# Mutating a minibinder against a VWFA domain-containing protein

The target was a VWFA domain-containing protein, in a sequence that may cover just one domain: MLNTFTLDEVVEFAENPEPRCPCVLLLDTSGSMQGDRIEALNQGLLSFKDELVKNTLAARRVEVAIVTFDSHVNVVQDFVTVDQFTPPILTAQGLTTMGAGINKSLEIIQERKSQYRANGIAYYRPWVFMITDGEPQGEIDEVIEQATQRLRGDESNKKVAFFTVGVENANMDRLHQIAVRTPLKLKGLNFVEMFVWLSASMSAVSHSQLEEQVALPPIGWGSI

The starting design was an 82-residue minibinder: MQVLEGNPKIETEETLRRIFEALQKRVAIELGAARIDPNVHYSAFPDRLEAVGSIYTPEGKKLRLHFIAADGYKLIITEEEQ

Predicted starting complex, target first:
Amino acid sequence: MLNTFTLDEVVEFAENPEPRCPCVLLLDTSGSMQGDRIEALNQGLLSFKDELVKNTLAARRVEVAIVTFDSHVNVVQDFVTVDQFTPPILTAQGLTTMGAGINKSLEIIQERKSQYRANGIAYYRPWVFMITDGEPQGEIDEVIEQATQRLRGDESNKKVAFFTVGVENANMDRLHQIAVRTPLKLKGLNFVEMFVWLSASMSAVSHSQLEEQVALPPIGWGSI
Amino acid sequence: MQVLEGNPKIETEETLRRIFEALQKRVAIELGAARIDPNVHYSAFPDRLEAVGSIYTPEGKKLRLHFIAADGYKLIITEEEQ
Repeated sequence: MLNTFTLDEVVEFAENPEPRCPCVLLLDTSGSMQGDRIEALNQGLLSFKDELVKNTLAARRVEVAIVTFDSHVNVVQDFVTVDQFTPPILTAQGLTTMGAGINKSLEIIQERKSQYRANGIAYYRPWVFMITDGEPQGEIDEVIEQATQRLRGDESNKKVAFFTVGVENANMDRLHQIAVRTPLKLKGLNFVEMFVWLSASMSAVSHSQLEEQVALPPIGWGSI
Repeated sequence: MQVLEGNPKIETEETLRRIFEALQKRVAIELGAARIDPNVHYSAFPDRLEAVGSIYTPEGKKLRLHFIAADGYKLIITEEEQ
């Protein structure tokens, strides 16, 4: 009779009717991230949650999803508010299916927007925050090309804000070909400082009025 | 008869009202603009909270919605006889 929703979905939004500020962390977990890089990334994820929970309004409004891409694309955390967010401990292996990762991120954003609308929940423009140390690898060129076209269209129509961070030795020219916004190069392995910045940024957005332009904190963790 | 289940913790009658109103609205939308009967019966027991209400489908069928919140929650939907 009724197959299009779950009780948990309806209860979730009835118990917390605040406007949502969705953020997808799109994380490169390919083999080149092994060692210090993935360990620093895992520490950054802990700091991201720790900073967000300090702000009670942001904790009710910000939703986090985590998509990883290596040889496969995994949604390791679907959208949840910060109080239900459990930062994972990620491992690094395999290739770099970046186009598939981008497509999955946009797909789960569309699905979550539909849930917000079905439950009468207002929402801010979703953010995708991609962190990568390499180039697309292990997928045919048409995959990254289609993903890039979709991403640029969605950003031009203000359906998403897509941020890209390259870690050391990342091909920044390649990232420029993909992203509309200027990619940032992470200084060292300062994932903690970057995620603290992201927490402050999402908190500021979550306190704003819908459609309001929000000044973001200075970026000290990265460079052009 | 359709039974939906979940695992929330509902501590107050105010929370029960918000949830049940949201459930009635969502079921009405999924049934194609069904009409919600404004008569809702809320009950509080030592071990659970309950809400009972009705929805009329566009075809005129009356559905009884029975929501039970305890350690988890359950929504029971039954058709009433004409």

The site lay mostly at the target's N-terminus, where a loop from M1 to F5 led into a helix. Target L2, F5, L7, V10 and V11 offered hydrophobic surface, alongside acidic D8, E9 and E15 and a second helical stretch, R117 to N119. The binder met the site with its first helix, its first and fifth strands, and a loop.

All structures and binding effects here came from a prediction model, so they are presumably sensible estimates, but none was measured.

## I10V

Binder I10, in a loop, only grazed target E15. Shortening it to valine left predicted binding about the same, and the starting design remained the running best. V10 made no steady contact, suggesting that the original touch mattered little.

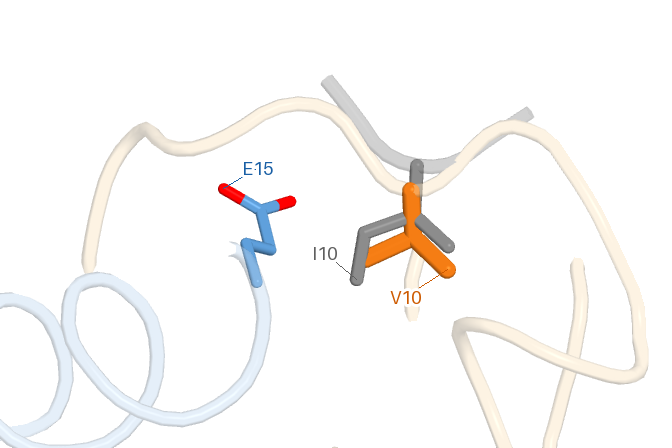
Binder I10V beside target E15, with the old side chain gray, the new one orange and the target blue. Only one of the repeated predictions is pictured each time, with dashes for its possible hydrogen bonds; the text counts only contacts that most of the models share.

## I77K

On the binder's fifth strand, I77 brushed target L2. With lysine there, the modelled interaction got weaker, and the mutation was dropped. The variant could not be placed confidently on the target. A charge may be unwelcome near that leucine, or may disturb the binder's own packing.

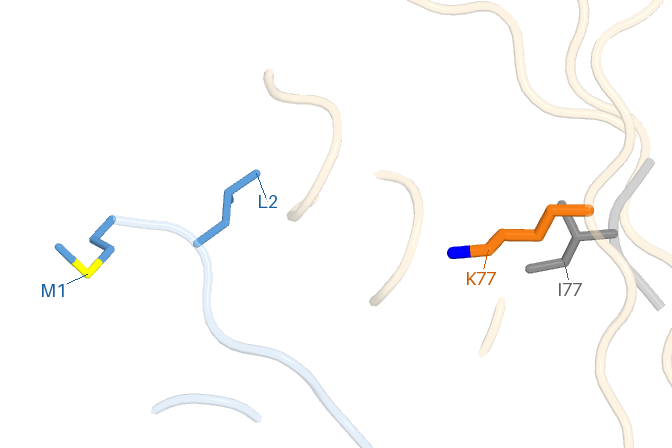
Binder I77K with target M1 and L2.

## E30H

E30, on the binder's first helix, hydrogen-bonded to target T4 and lay against T4 and F5. Histidine was predicted to weaken binding, so glutamate stayed. No reliable pose emerged, but a rigid ring might struggle to reproduce the flexible carboxylate's hydrogen bond.

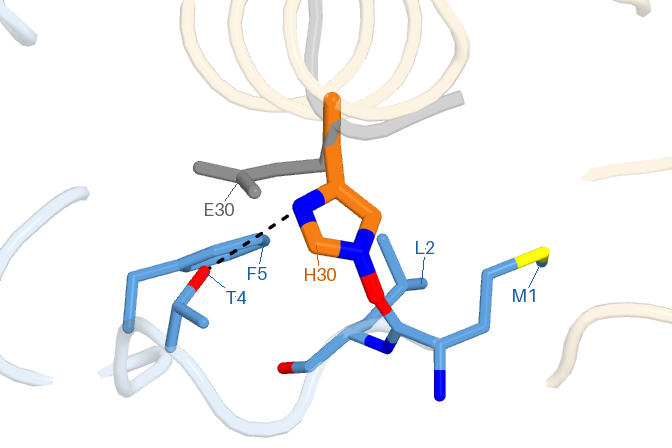
Binder E30H with target M1, L2, T4 and F5.

## R26M and L63Y

The binder's helical R26 formed a salt bridge with target E9, hydrogen-bonded to N119 and the T4 backbone, and rested on F5 and V10. Binder L63, on the fourth strand, had no steady target contact. Together, R26M and L63Y brought a predicted loss and were discarded. The binding geometry was uncertain. Losing arginine's polar bonds seemed the likelier cause, although neither mutation was tested alone.

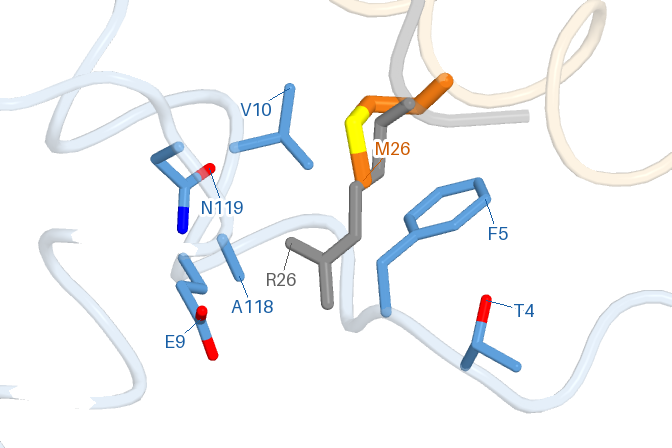
Binder R26M with target T4, F5, E9, V10, A118 and N119.

## I19F

Binder I19 sat on the first helix against target V11, A14 and E15. The phenylalanine variant was predicted to bind worse and was set aside. It gave no dependable pose, though an aromatic ring may simply be too bulky between these helices.

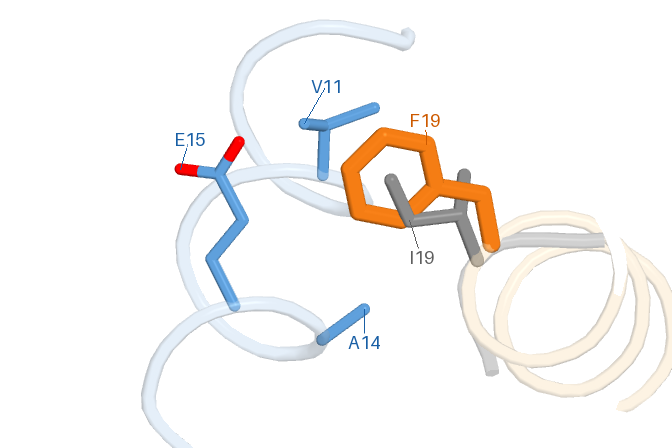
Binder I19F with target V11, A14 and E15.

## A22Y

A turn further along, binder A22 lightly touched target V10 and A14. Tyrosine was expected to reduce affinity, and alanine was retained. With no trustworthy placement to inspect, crowding by the much larger side chain was only a plausible guess.

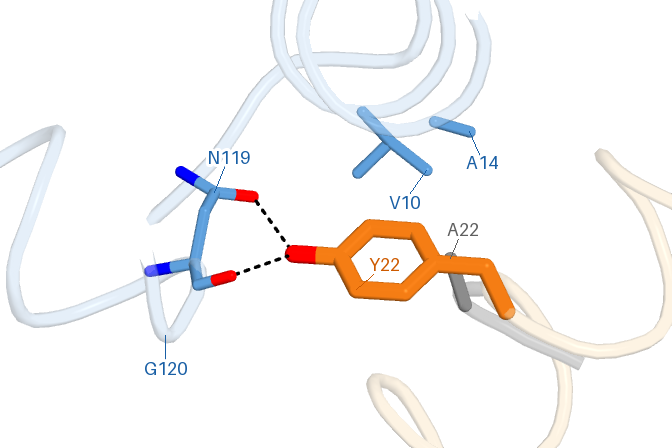
Binder A22Y with target V10, A14, N119 and G120.

## I29Y

Binder I29, also on the first helix, had no consistent contact with the target. Tyrosine made the modelled interaction stronger, and this variant became the running best. Y29 leaned on target A118, while binder A22 settled against target A14. The longer side chain probably extended the interface to a surface that isoleucine could not reach.

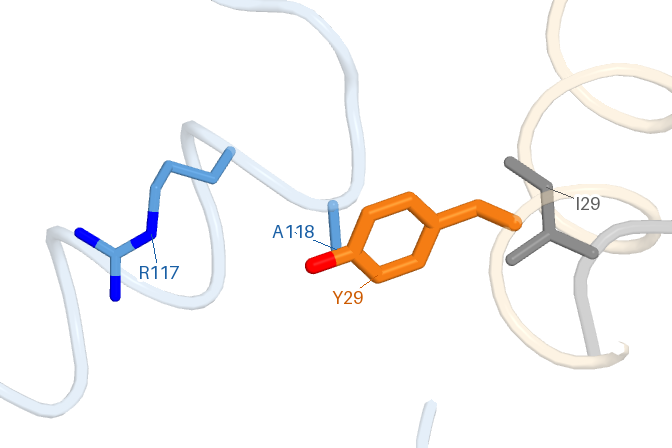
Binder I29Y with target R117 and A118.

## I19V

In the running best, binder I19 rested on target V11. Trimming it to valine made no appreciable predicted difference, so isoleucine stayed. V19 kept the same contact, suggesting that this position accepted a smaller branched side chain more readily than a large ring.

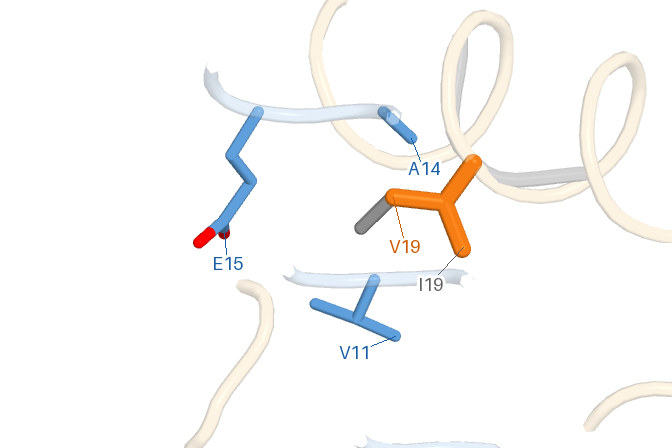
Binder I19V with target V11, A14 and E15.

## P8A and Y29R

This variant changed the binder's loop residue P8, which lay against target V11, and Y29, which contacted target A118. Predicted binding held level, and the pair was not adopted. Binder A8 only skimmed target D8 and V11, while R29 packed against target A118 and hydrogen-bonded to its backbone. Arginine may have supplied a reach like tyrosine's, though opposing effects of the two mutations could also have cancelled.

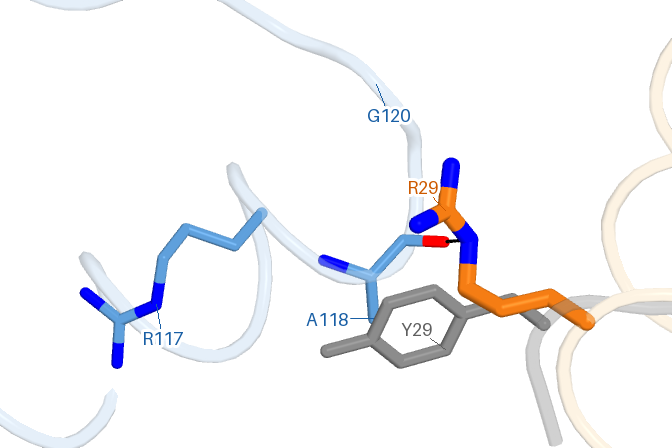
Binder Y29R with target R117, A118 and G120.

## P8A and T15S

Here P8A came with T15S, on the binder's first helix. The proline had contacted target V11, and the threonine had grazed target E15. The result was a predicted gain, and both mutations joined Y29 in the running best.

The new residues made only glancing contacts, A8 with target D8 and V11, and S15 with target E15. Elsewhere, binder R18 gained a salt bridge to E15, while binder A22 lost its packing against target A14. A small shift of the helix might explain the gain, but neither mutation could be credited alone.

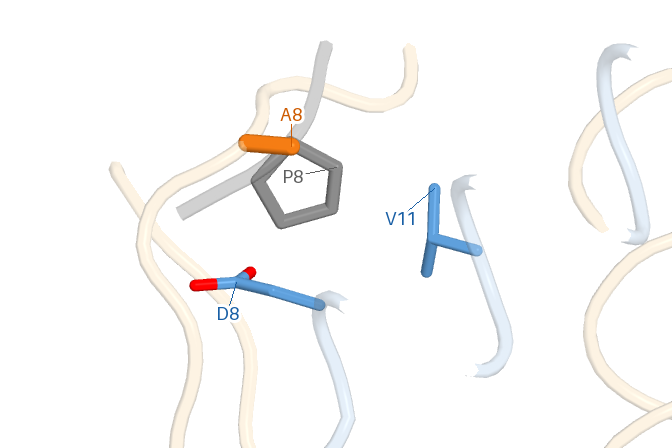
Binder P8A with target D8 and V11.

## I19L and I77K

Leucine replaced binder I19, which sat against target V11, and lysine replaced I77, which brushed target L2. This variant was predicted to bind far worse and was rejected. It had no convincing pose. I77K had already been unfavorable alone in the starting design and probably contributed, while the share due to leucine's different branching remained unknown.

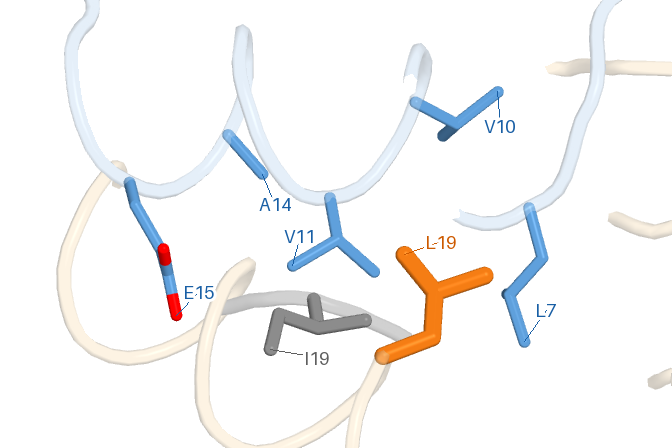
Binder I19L with target L7, V10, V11, A14 and E15.

## Y73L

Y73, on the binder's fifth strand, covered target L7 and V11 and hydrogen-bonded to D8. Leucine was predicted to strengthen binding and was carried into the running best.

L73 kept only the contact with target L7. However, binder A8 now packed against target V11 and made a backbone hydrogen bond to D8, and binder I19 regained contact with target E15. Removing the bulky ring may have let the neighboring loop approach more closely.

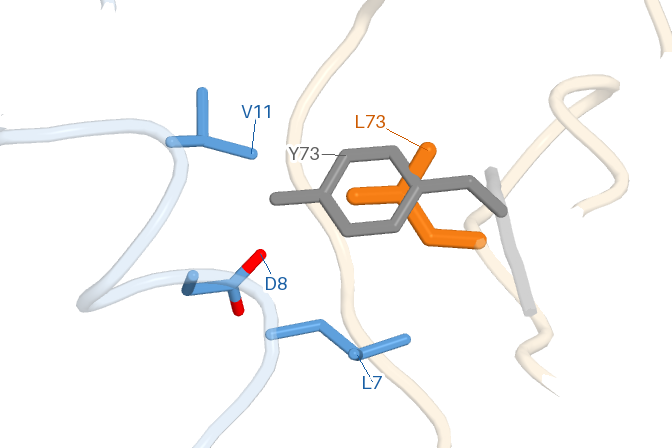
Binder Y73L with target L7, D8 and V11.

## Q2V

On the first strand, binder Q2 touched target M1 and L2 and hydrogen-bonded to the L2 backbone. Expected affinity hardly moved with valine, and glutamine stayed. V2 still contacted target L2, and binder I77 now packed there too, perhaps offsetting the lost hydrogen bond.

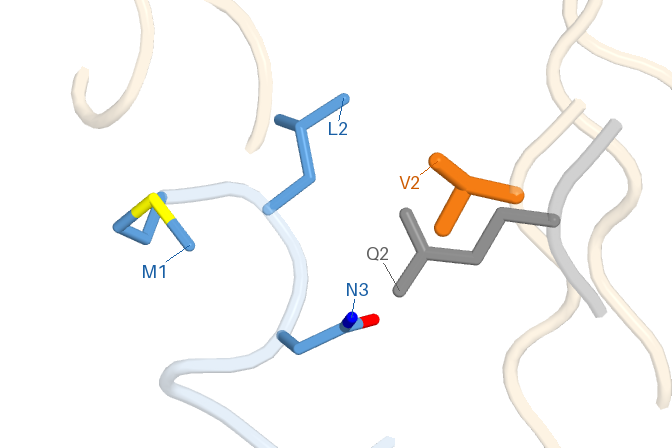
Binder Q2V with target M1, L2 and N3.

## N7S

The binder's loop residue N7 used its backbone to hydrogen-bond to target D8. Serine was predicted to bind about equally well and was not taken forward. S7 preserved that bond and added one from its side chain, which may have earned little in competition with water.

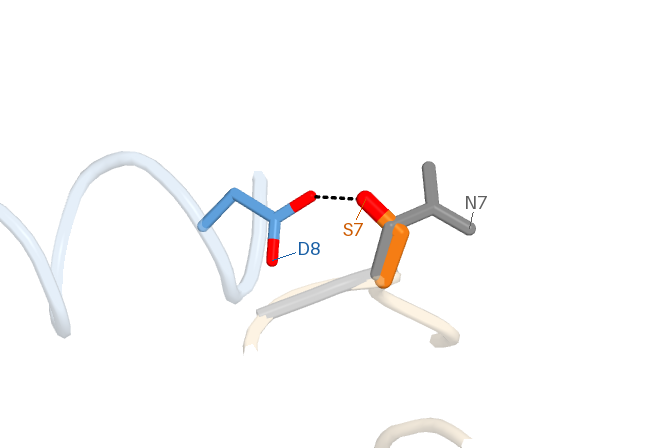
Binder N7S with target D8.

## E81P

E81 lay in a loop near the binder's C-terminus, without steady target contact. Proline produced neither a predicted gain nor a loss, leaving the running best as it was. P81 also stayed clear of the target, probably too far away to matter.

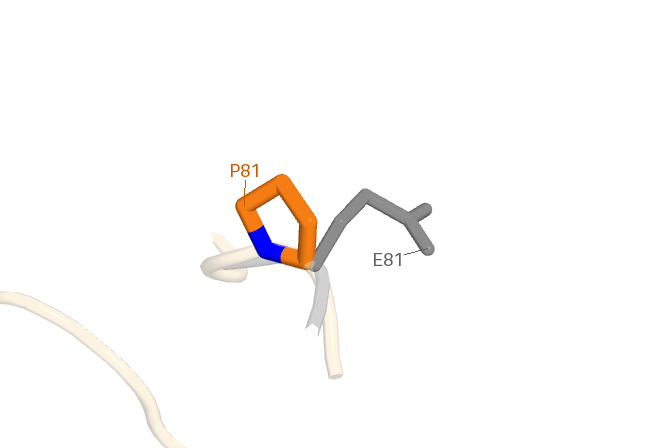
Binder E81P, with no target residue close enough to draw.

## L4F

Binder L4, on the first strand, nestled against target F5 and L7. With phenylalanine, the modelled interaction was about as strong, so leucine remained.

F4 additionally reached target L2 and T4. Binder E5 gained a backbone hydrogen bond with target L7, Y29 met target R117, and E30 hydrogen-bonded to target N3. Meanwhile, binder I19, L23 and E30 lost packing against target E15, L7 and L2, respectively. The ring apparently redistributed contacts without net benefit.

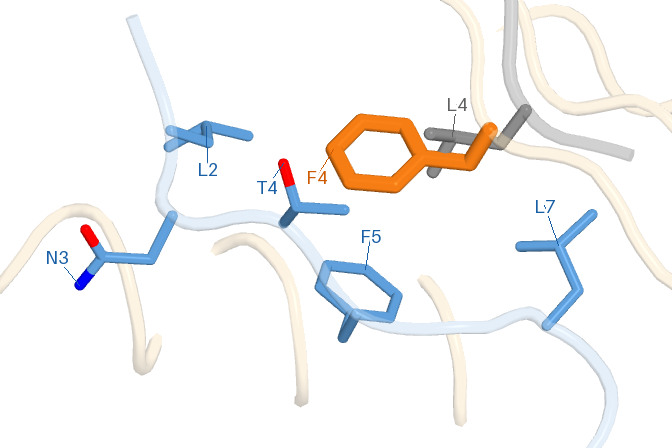
Binder L4F with target L2, N3, T4, F5 and L7.

## L31I

L31, on the binder's first helix, lay against target L2. Isoleucine left expected affinity essentially unchanged and was not kept. I31 had no steady contact, and binder L23 lost its packing against target L7. The contacts did not explain why these losses were tolerated.

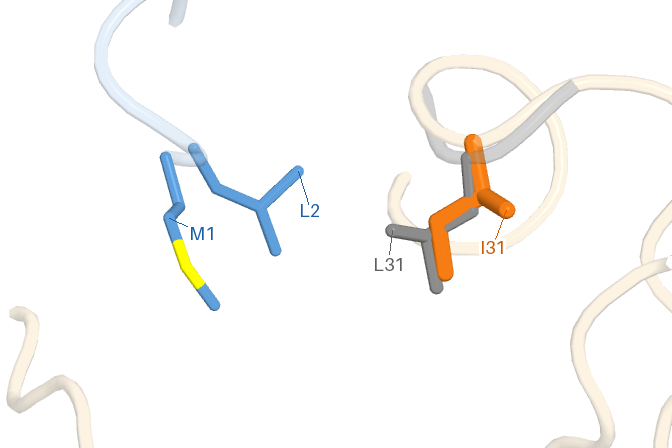
Binder L31I with target M1 and L2.

## The final design and what the target wants

The overall best carried P8A, T15S, I29Y and Y73L: MQVLEGNAKIETEESLRRIFEALQKRVAYELGAARIDPNVHYSAFPDRLEAVGSIYTPEGKKLRLHFIAADGLKLIITEEEQ

It was predicted to bind far better than the start, with a confidently modelled interface.

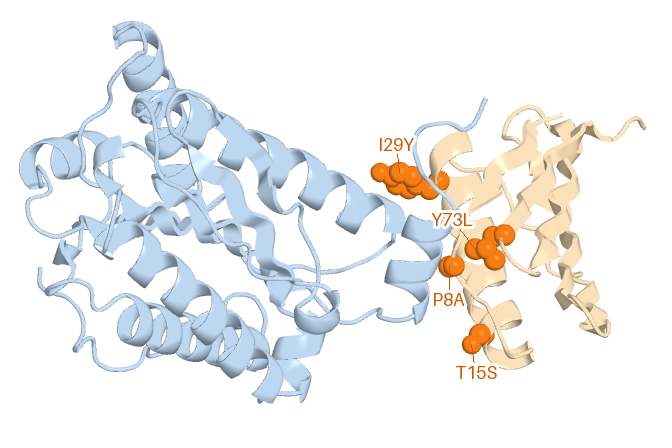
The final complex, with the target pale blue, the binder pale orange and side chains that differ from the start as orange spheres.

The predictions favored a hydrophobic center, with binder L4, I19, L23, V27, L73 and L75 covering target L2, F5, L7, V10 and V11. Polar partners surrounded it: binder R18 for target E15, R26 for target E9 and N119, E30 for target T4, and the backbone of binder positions 7 and 8 for target D8.

On the binder, they favored leucine over tyrosine at 73, isoleucine or valine at 19, alanine at 8 together with serine at 15, and a side chain at 29 long enough to reach target A118. They argued against large rings at binder positions 19 and 22, histidine at 30, lysine at 77, and the pairing of R26M with L63Y.